Fitting an antibody to a charged helical surface of a DUF465 protein

The site on this DUF465 domain-containing protein from a Myxococcales bacterium posed a problem of mixed chemistry. Its helices and adjoining loop set acidic and basic side chains among leucines and methionines, so an antibody had to cover nonpolar surface while accommodating charges of both signs. All structures and binding effects described here were computed, and none was measured.

The target sequence was: MAKNDDHRDLRSRIEQLKSDHQALKAQLIELRDRPYLSVEEQIEIRTLQKMKLMKKDSLAMLLSLGQGHA

The starting antibody Fv, numbered sequentially along each chain, was: VH: QVQLQESGPGLVAPSQSLSITCTVSGFSLDVSIINWVRQPPGKGLEWLGMIAVFGDTTYNSALKSRLSISKDNSKSQVFLKMNSLHTDDTARYYCARRVFTNLVYWGQGTTLTVSS VL: DIVLTQSPASLSASVGETVTITCRASGNVYNRLAWYQQKQGKSPQLLVYYASNLADGVPSRFSGSGSGTQYSLKINSLQPDDFGSYYCQHNVNYPYTFGGGTKLEIK

Co-folded model of the target and the binder:
Amino acid sequence: MAKNDDHRDLRSRIEQLKSDHQALKAQLIELRDRPYLSVEEQIEIRTLQKMKLMKKDSLAMLLSLGQGHA
Amino acid sequence: QVQLQESGPGLVAPSQSLSITCTVSGFSLDVSIINWVRQPPGKGLEWLGMIAVFGDTTYNSALKSRLSISKDNSKSQVFLKMNSLHTDDTARYYCARRVFTNLVYWGQGTTLTVSS
Amino acid sequence: DIVLTQSPASLSASVGETVTITCRASGNVYNRLAWYQQKQGKSPQLLVYYASNLADGVPSRFSGSGSGTQYSLKINSLQPDDFGSYYCQHNVNYPYTFGGGTKLEIK
Repeated sequence: MAKNDDHRDLRSRIEQLKSDHQALKAQLIELRDRPYLSVEEQIEIRTLQKMKLMKKDSLAMLLSLGQGHA
Repeated sequence: QVQLQESGPGLVAPSQSLSITCTVSGFSLDVSIINWVRQPPGKGLEWLGMIAVFGDTTYNSALKSRLSISKDNSKSQVFLKMNSLHTDDTARYYCARRVFTNLVYWGQGTTLTVSS
Repeated sequence: DIVLTQSPASLSASVGETVTITCRASGNVYNRLAWYQQKQGKSPQLLVYYASNLADGVPSRFSGSGSGTQYSLKINSLQPDDFGSYYCQHNVNYPYTFGGGTKLEIK
């Protein structure tokens, strides 16, 4: 019961992180393909790159925890 | 299902403060950019401000002294606060999710009436 | 801030007609110009982005064009569902200002 809920909760968190990472990646590609980038967009690209990296790191940590429960 | 839903007080007296809550679902707020837009009765759309992924905000230049946008990622909520209300602030208030650079998903809006 | 000027402010047209709405920017918006449709009592909906790309689900009778400071939305063969208000918006930099709107009425 509790163990199954933990795995279901962990899987849900992993799926959300994957979805978030893909959304950030798509946003970055769209912004960088524009022929003109404002100063605000240049800052936004750096911000999104940082968040994308944070999501990737969080995902790696949760995947390690899931392996530990295996 | 991406959804945004605004809720607010409906009727407020002049000089009071307003807080409108945008509750979102179907996407993660902490990787999303939310914009606020209002529309006075019978008039056009007016952009109010935005909150970025890490919480940075930008506001409509004419209104910025009275506006504050904040969010709580864990509650999936974005907040619009406006001080020193005037009758001219009577409008329908929308939150919208920016996808790339466009406002793709909109809430239904909530009406604020500022009246004595 | 970039100011967008739409014309006309209102327009009456019959089903089956073709109409064109214009949006002029006070500075170059680099094709970062979107069009929104708002039906009476409803929230705005994205029609066109990056000047000429149709949003998902938008019929091909809608088309956007333009460059620099001059942009247009064309609606071919008007349908009853097309009546409402139309707004241009730029997204070069914040603030993402809107045009004043064009009300399209049946007549």

Each variant was built on the best design so far, the current lead, and compared with it.

The first variant put asparagine in place of heavy-chain Ser28, glutamate in place of Phe54 and leucine in place of Phe100. Ser28 had hydrogen-bonded to target Asp20, Phe54 had rested against target Thr47, Lys50, Met51 and Met54, and Phe100 against target Ala26, Gln27 and Glu30. Together the mutations impaired predicted binding, and no reliable pose emerged. Placing a charge against the methionines was one plausible cost.

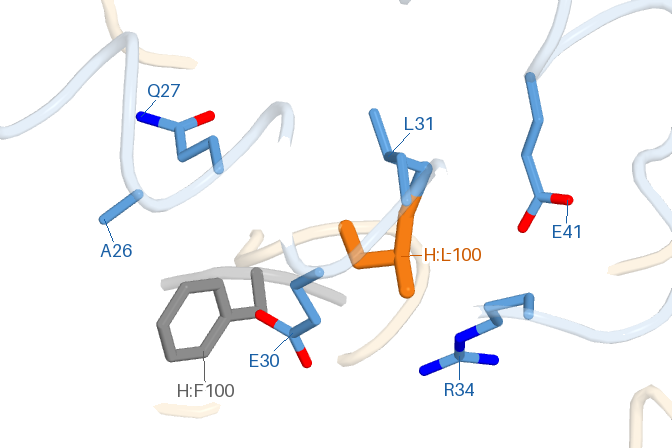
Leucine in place of heavy-chain Phe100 near target Ala26, Gln27 and Glu30, with the old side chain gray, the new one orange and target residues blue. Only one of the repeated predictions is pictured each time, with dashes for its possible hydrogen bonds; the discussion ignores those that don't recur across predictions.

Methionine in place of heavy-chain Thr101, in CDR-H3, removed a hydroxyl that had bonded to target Arg34. Its influence on predicted binding was about neutral, and it was not adopted. The methionine lay against target Glu44 in a shifted pose. Heavy-chain Val31 reached target Met51 and light-chain Tyr49 reached target Glu30, but heavy-chain Ser28 and Asp30 lost their bonds to target Asp20 and Lys55, so gains and losses may have cancelled.

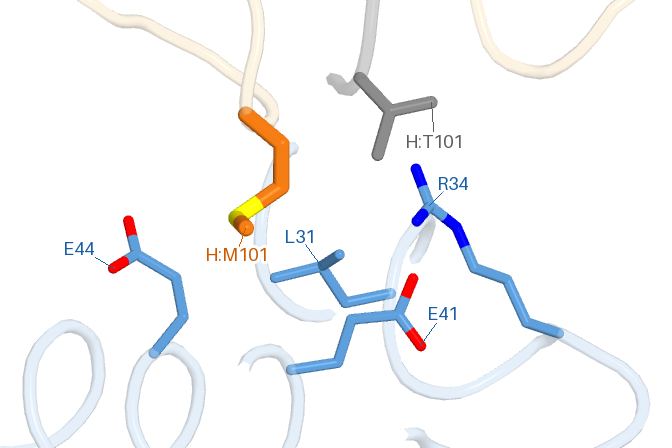
Methionine in place of heavy-chain Thr101, with target Leu31, Arg34, Glu41 and Glu44.

Isoleucine in place of heavy-chain Thr101 gave up the same hydrogen bond to target Arg34. Predicted affinity stood below that of the current lead, with no dependable pose. Since methionine had been tolerated, the shorter, branched isoleucine perhaps lacked the reach to compensate.

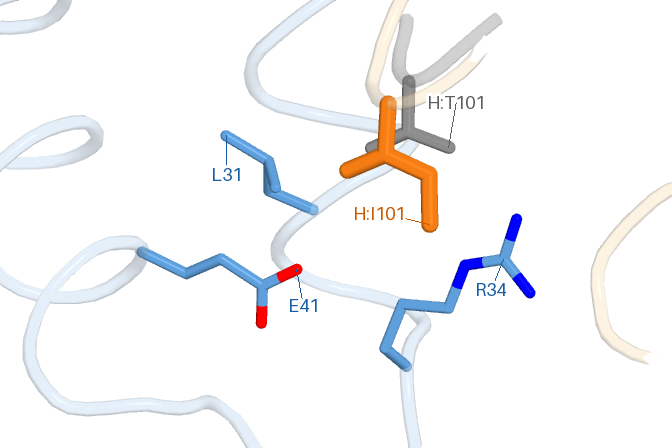
Isoleucine in place of heavy-chain Thr101, with target Leu31, Arg34 and Glu41.

Another variant combined aspartate in place of heavy-chain Ser28, proline in place of Val31 and tryptophan in place of Phe54. Ser28 had bonded to target Asp20, Val31 had touched target Asp20 and Leu24, and Phe54 had covered the methionine patch. Modelled affinity went down, and the pose was uncertain. Repulsion from Asp20, a constrained loop or an oversized ring could each have contributed.

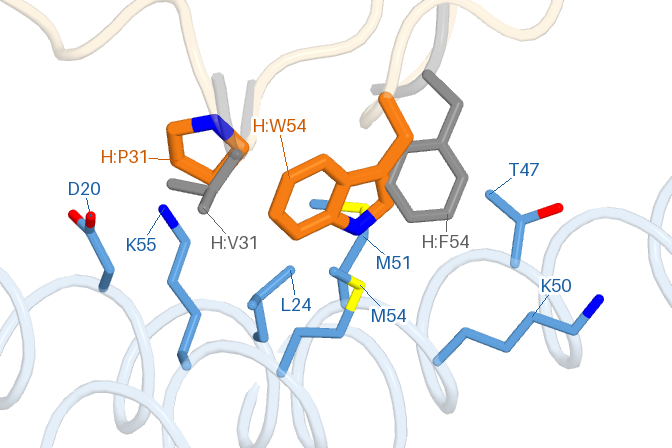
Tryptophan in place of heavy-chain Phe54 and proline in place of Val31, with target Asp20, Leu24, Met51 and Met54.

Valine in place of heavy-chain Thr58 and glutamate in place of Val99 altered residues without steady target contact. The pair was predicted to be detrimental to binding. No trustworthy pose was obtained, and the original contacts offered no explanation.

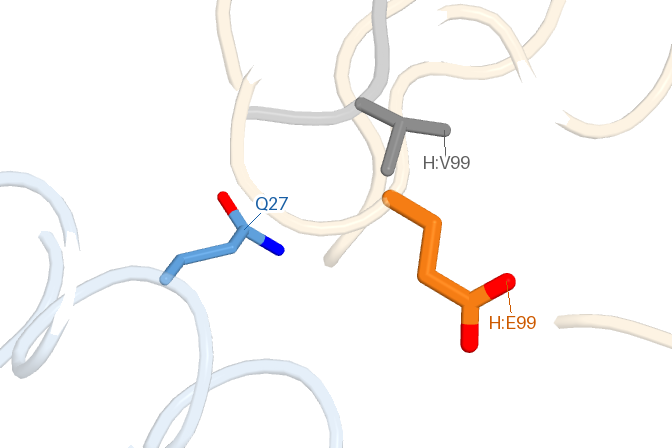
Glutamate in place of heavy-chain Val99, with target Gln27.

Proline in place of heavy-chain Val53 changed a CDR-H2 residue that had leaned on target Met51. It impaired computed binding and left the pose unresolved. Proline restricts the backbone and may have distorted the loop that also presented Phe54.

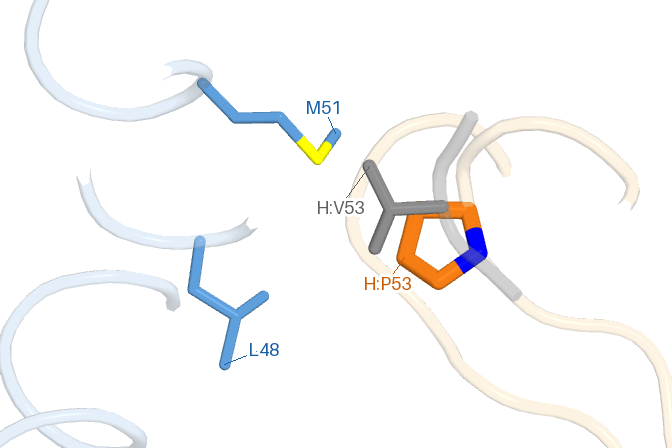
Proline in place of heavy-chain Val53, with target Leu48 and Met51.

Tyrosine in place of heavy-chain Ser32 enlarged a CDR-H1 residue that had made no lasting contact. It favored predicted binding, and this variant became the current lead. The ring settled against target Ala23 and Gln27, and the backbone of heavy-chain Val31 gained a hydrogen bond to Gln27. The small alanine probably left room for a ring to cover the helix, outweighing losses such as the bond from light-chain Val92 to target Ser38.

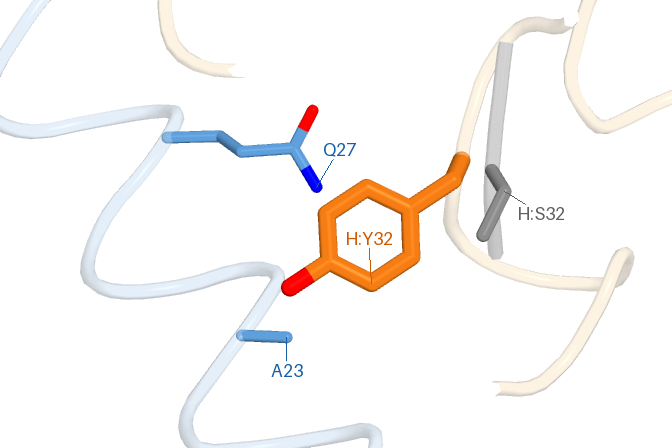
Tyrosine in place of heavy-chain Ser32, with target Ala23 and Gln27.

Methionine in place of heavy-chain Thr101 was then tested alongside Tyr32, again removing the bond to target Arg34. Predicted affinity stood above that of the current lead, and the mutation was kept. The flexible chain now nestled against target Leu31, Glu40, Glu41 and Glu44, presumably using the glutamates' nonpolar stems. Tyr32 may have steadied the pose enough for a previously neutral mutation to pay off.

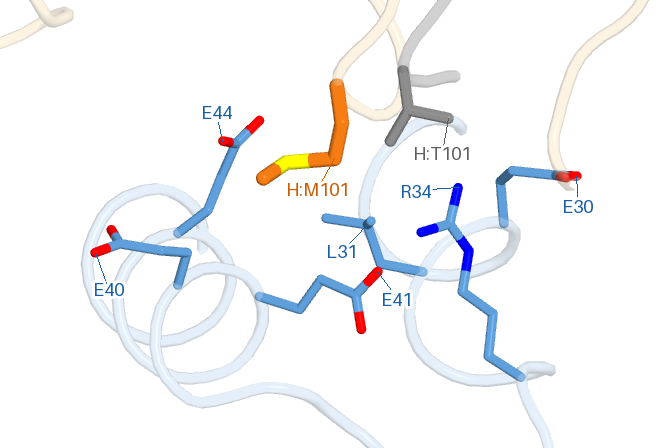
Methionine in place of heavy-chain Thr101, with target Leu31, Glu40, Glu41 and Glu44.

Glutamate in place of heavy-chain Asp30 came with glycine in place of light-chain Arg32 and tryptophan in place of light-chain Tyr50. Asp30 had paired with target Lys55, Arg32 had engaged target Tyr36 and formed a salt bridge with Glu41, and Tyr50 had lain on target Arg34 and Pro35. Computed affinity fell sharply. The new glutamate preserved its salt bridge and the tryptophan met target Arg34 and Glu41, but glycine touched nothing steadily, and heavy-chain Met101 lost target Leu31. Removing the arginine seemed the likeliest cause, although it was not tested alone.

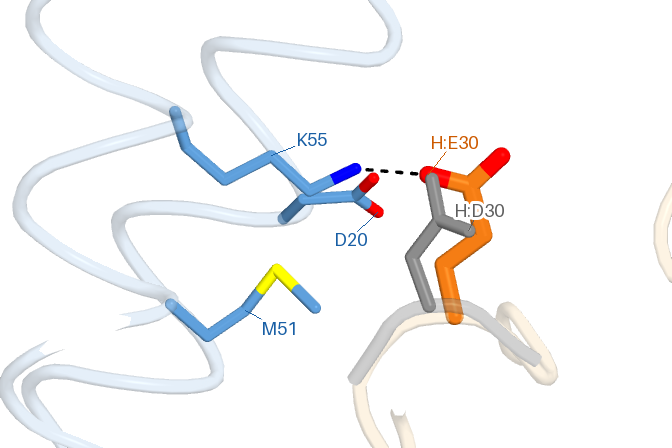
Glutamate in place of heavy-chain Asp30, with target Asp20, Met51 and Lys55.

The next variant had serine in place of heavy-chain Tyr32, leucine in place of Phe54 and serine in place of Asn102. The rings had covered target Ala23 and Gln27 and the methionine patch, while Asn102 had only grazed target Arg34. The combination was predicted to be detrimental. None of the replacements held a steady contact, and the bond from heavy-chain Val31 to target Gln27 disappeared. The smaller side chains apparently could not span the gaps.

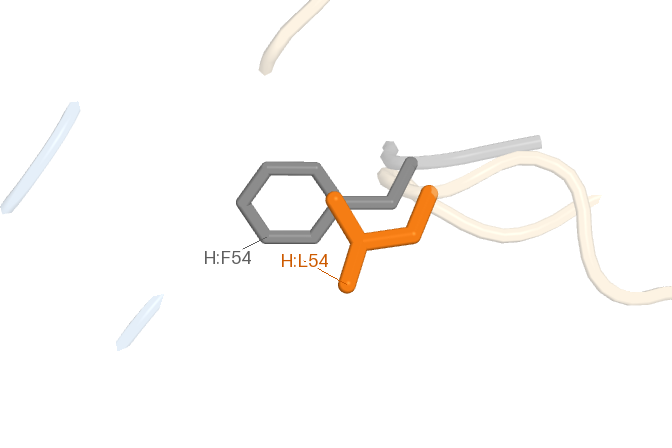
Leucine in place of heavy-chain Phe54, with the old binder overlaid on the new pose and no target residue near enough to draw.

Lysine in place of heavy-chain Tyr32 accompanied tyrosine in place of light-chain Arg32 and isoleucine in place of light-chain Tyr94. The original residues had engaged target Ala23 and Gln27, Tyr36 and Glu41, and Glu40, respectively. These mutations severely impaired predicted binding, leaving no credible pose. Giving up a salt bridge and established ring contacts together probably cost too much.

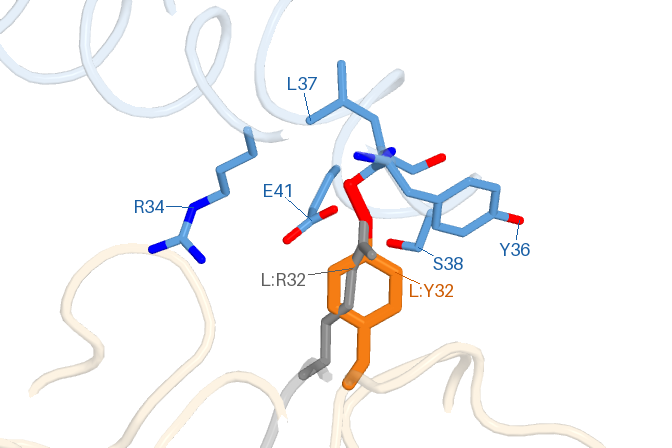
Tyrosine in place of light-chain Arg32, with target Arg34, Tyr36 and Glu41.

Serine in place of heavy-chain Val53 introduced a hydroxyl where valine now only brushed target Thr47 and Met51. It strongly disfavored modelled binding, and the pose could not be established. Such light contacts hardly explained the loss. Taken with the proline result, it suggested that valine helped to shape CDR-H2 beside a nonpolar surface.

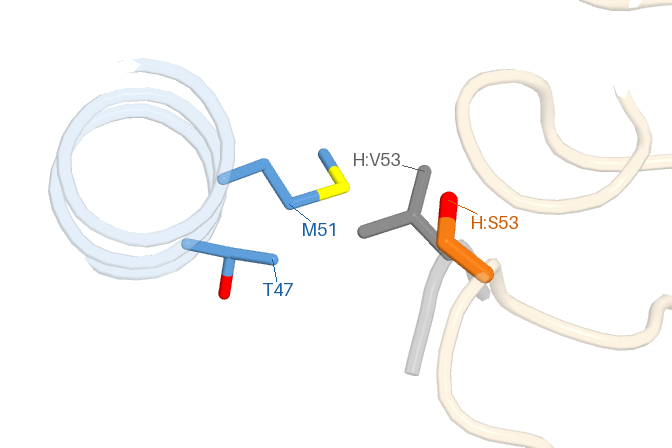
Serine in place of heavy-chain Val53, with target Thr47 and Met51.

Glutamate in place of heavy-chain Asp30 was next combined with glutamine in place of heavy-chain Ala52 and glycine in place of light-chain Tyr96. Asp30 had paired with target Lys55, Ala52 had lacked steady contact, and Tyr96 had skimmed target Glu40. Predicted affinity stood above that of the current lead, and all three were carried forward. The salt bridge persisted, Gln52 grazed target Thr47, and Gly96 made no steady contact. Elsewhere, heavy-chain Ser28 bonded to target Asp20, Ile33 met target Glu44 and Val53 met target Leu48, while light-chain Tyr50 left target Pro35. The heavy chain seemed better seated, although no single mutation could be credited.

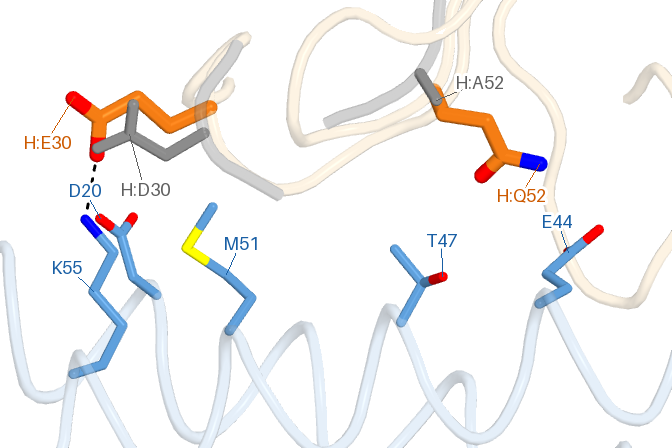
Glutamate in place of heavy-chain Asp30 and glutamine in place of Ala52, with target Asp20, Thr47 and Lys55.

Valine in place of heavy-chain Ile33, glutamine in place of heavy-chain Val99 and isoleucine in place of light-chain Val29 followed. Only Ile33 had touched the target consistently, at Glu44. Computed affinity held roughly steady, and the current lead was retained. Val33 scarcely reached Glu44 and heavy-chain Val53 lost target Leu48, perhaps offset by closer packing of heavy-chain Glu30 against target Lys55.

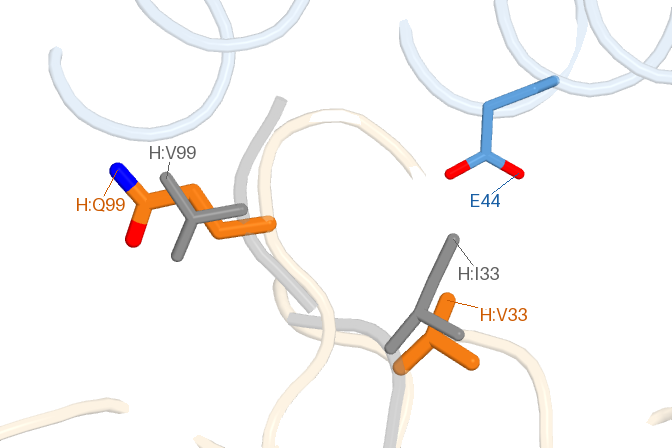
Valine in place of heavy-chain Ile33 and glutamine in place of Val99, with target Glu44.

Glutamine in place of heavy-chain Val99 was also paired with alanine in place of heavy-chain Leu103, both at CDR-H3 positions lacking steady contact. The pair was predicted to be beneficial and was adopted. Neither new residue engaged the target, so the contacts did not explain the gain, which may have reflected loop shape.

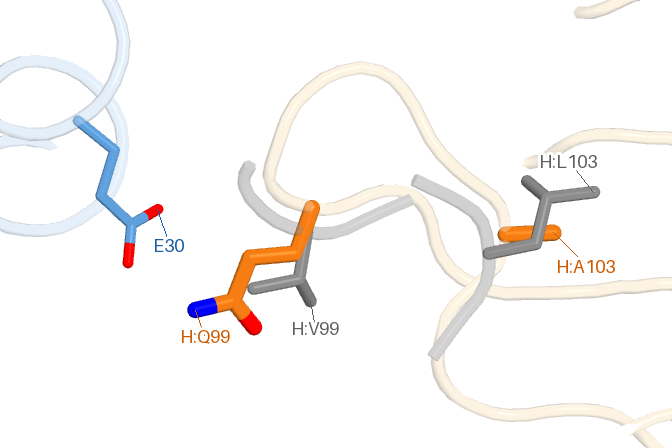
Glutamine in place of heavy-chain Val99 and alanine in place of Leu103, with target Glu30.

This variant was the best overall, with a confidently modelled interface and predicted binding far better than at the start. It had acquired heavy-chain Glu30, Tyr32, Gln52, Gln99, Met101 and Ala103, and light-chain Gly96.

Its sequence was: VH: QVQLQESGPGLVAPSQSLSITCTVSGFSLEVYIINWVRQPPGKGLEWLGMIQVFGDTTYNSALKSRLSISKDNSKSQVFLKMNSLHTDDTARYYCARRQFMNAVYWGQGTTLTVSS VL: DIVLTQSPASLSASVGETVTITCRASGNVYNRLAWYQQKQGKSPQLLVYYASNLADGVPSRFSGSGSGTQYSLKINSLQPDDFGSYYCQHNVNYPGTFGGGTKLEIK

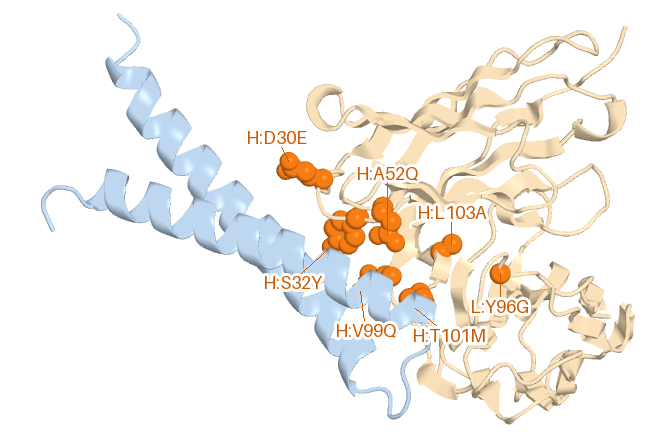
The final complex, with the target pale blue, the binder pale orange and side chains that differ from the start as orange spheres.

The predictions favored broad packing against the helices, supported by matched charges. In the heavy chain, the clearest preferences were tyrosine at position 32, over target Ala23 and Gln27, and, alongside it, flexible methionine at 101, against target Leu31, Glu41 and Glu44. Valine at 53 suited the surface around target Leu48 and Met51. The best design also kept heavy-chain Phe54 on the methionine patch and Phe100 on target Glu30, although these rings were changed only in combinations. Its salt bridges joined an acidic heavy-chain residue 30 to target Lys55, heavy-chain Arg98 to target Glu44, and light-chain Arg32 to target Glu41.

The predictions argued against proline or serine at heavy-chain 53 and isoleucine at heavy-chain 101. Less certainly, because other mutations accompanied them, they also disfavored replacing heavy-chain Tyr32, heavy-chain Phe54 or light-chain Arg32.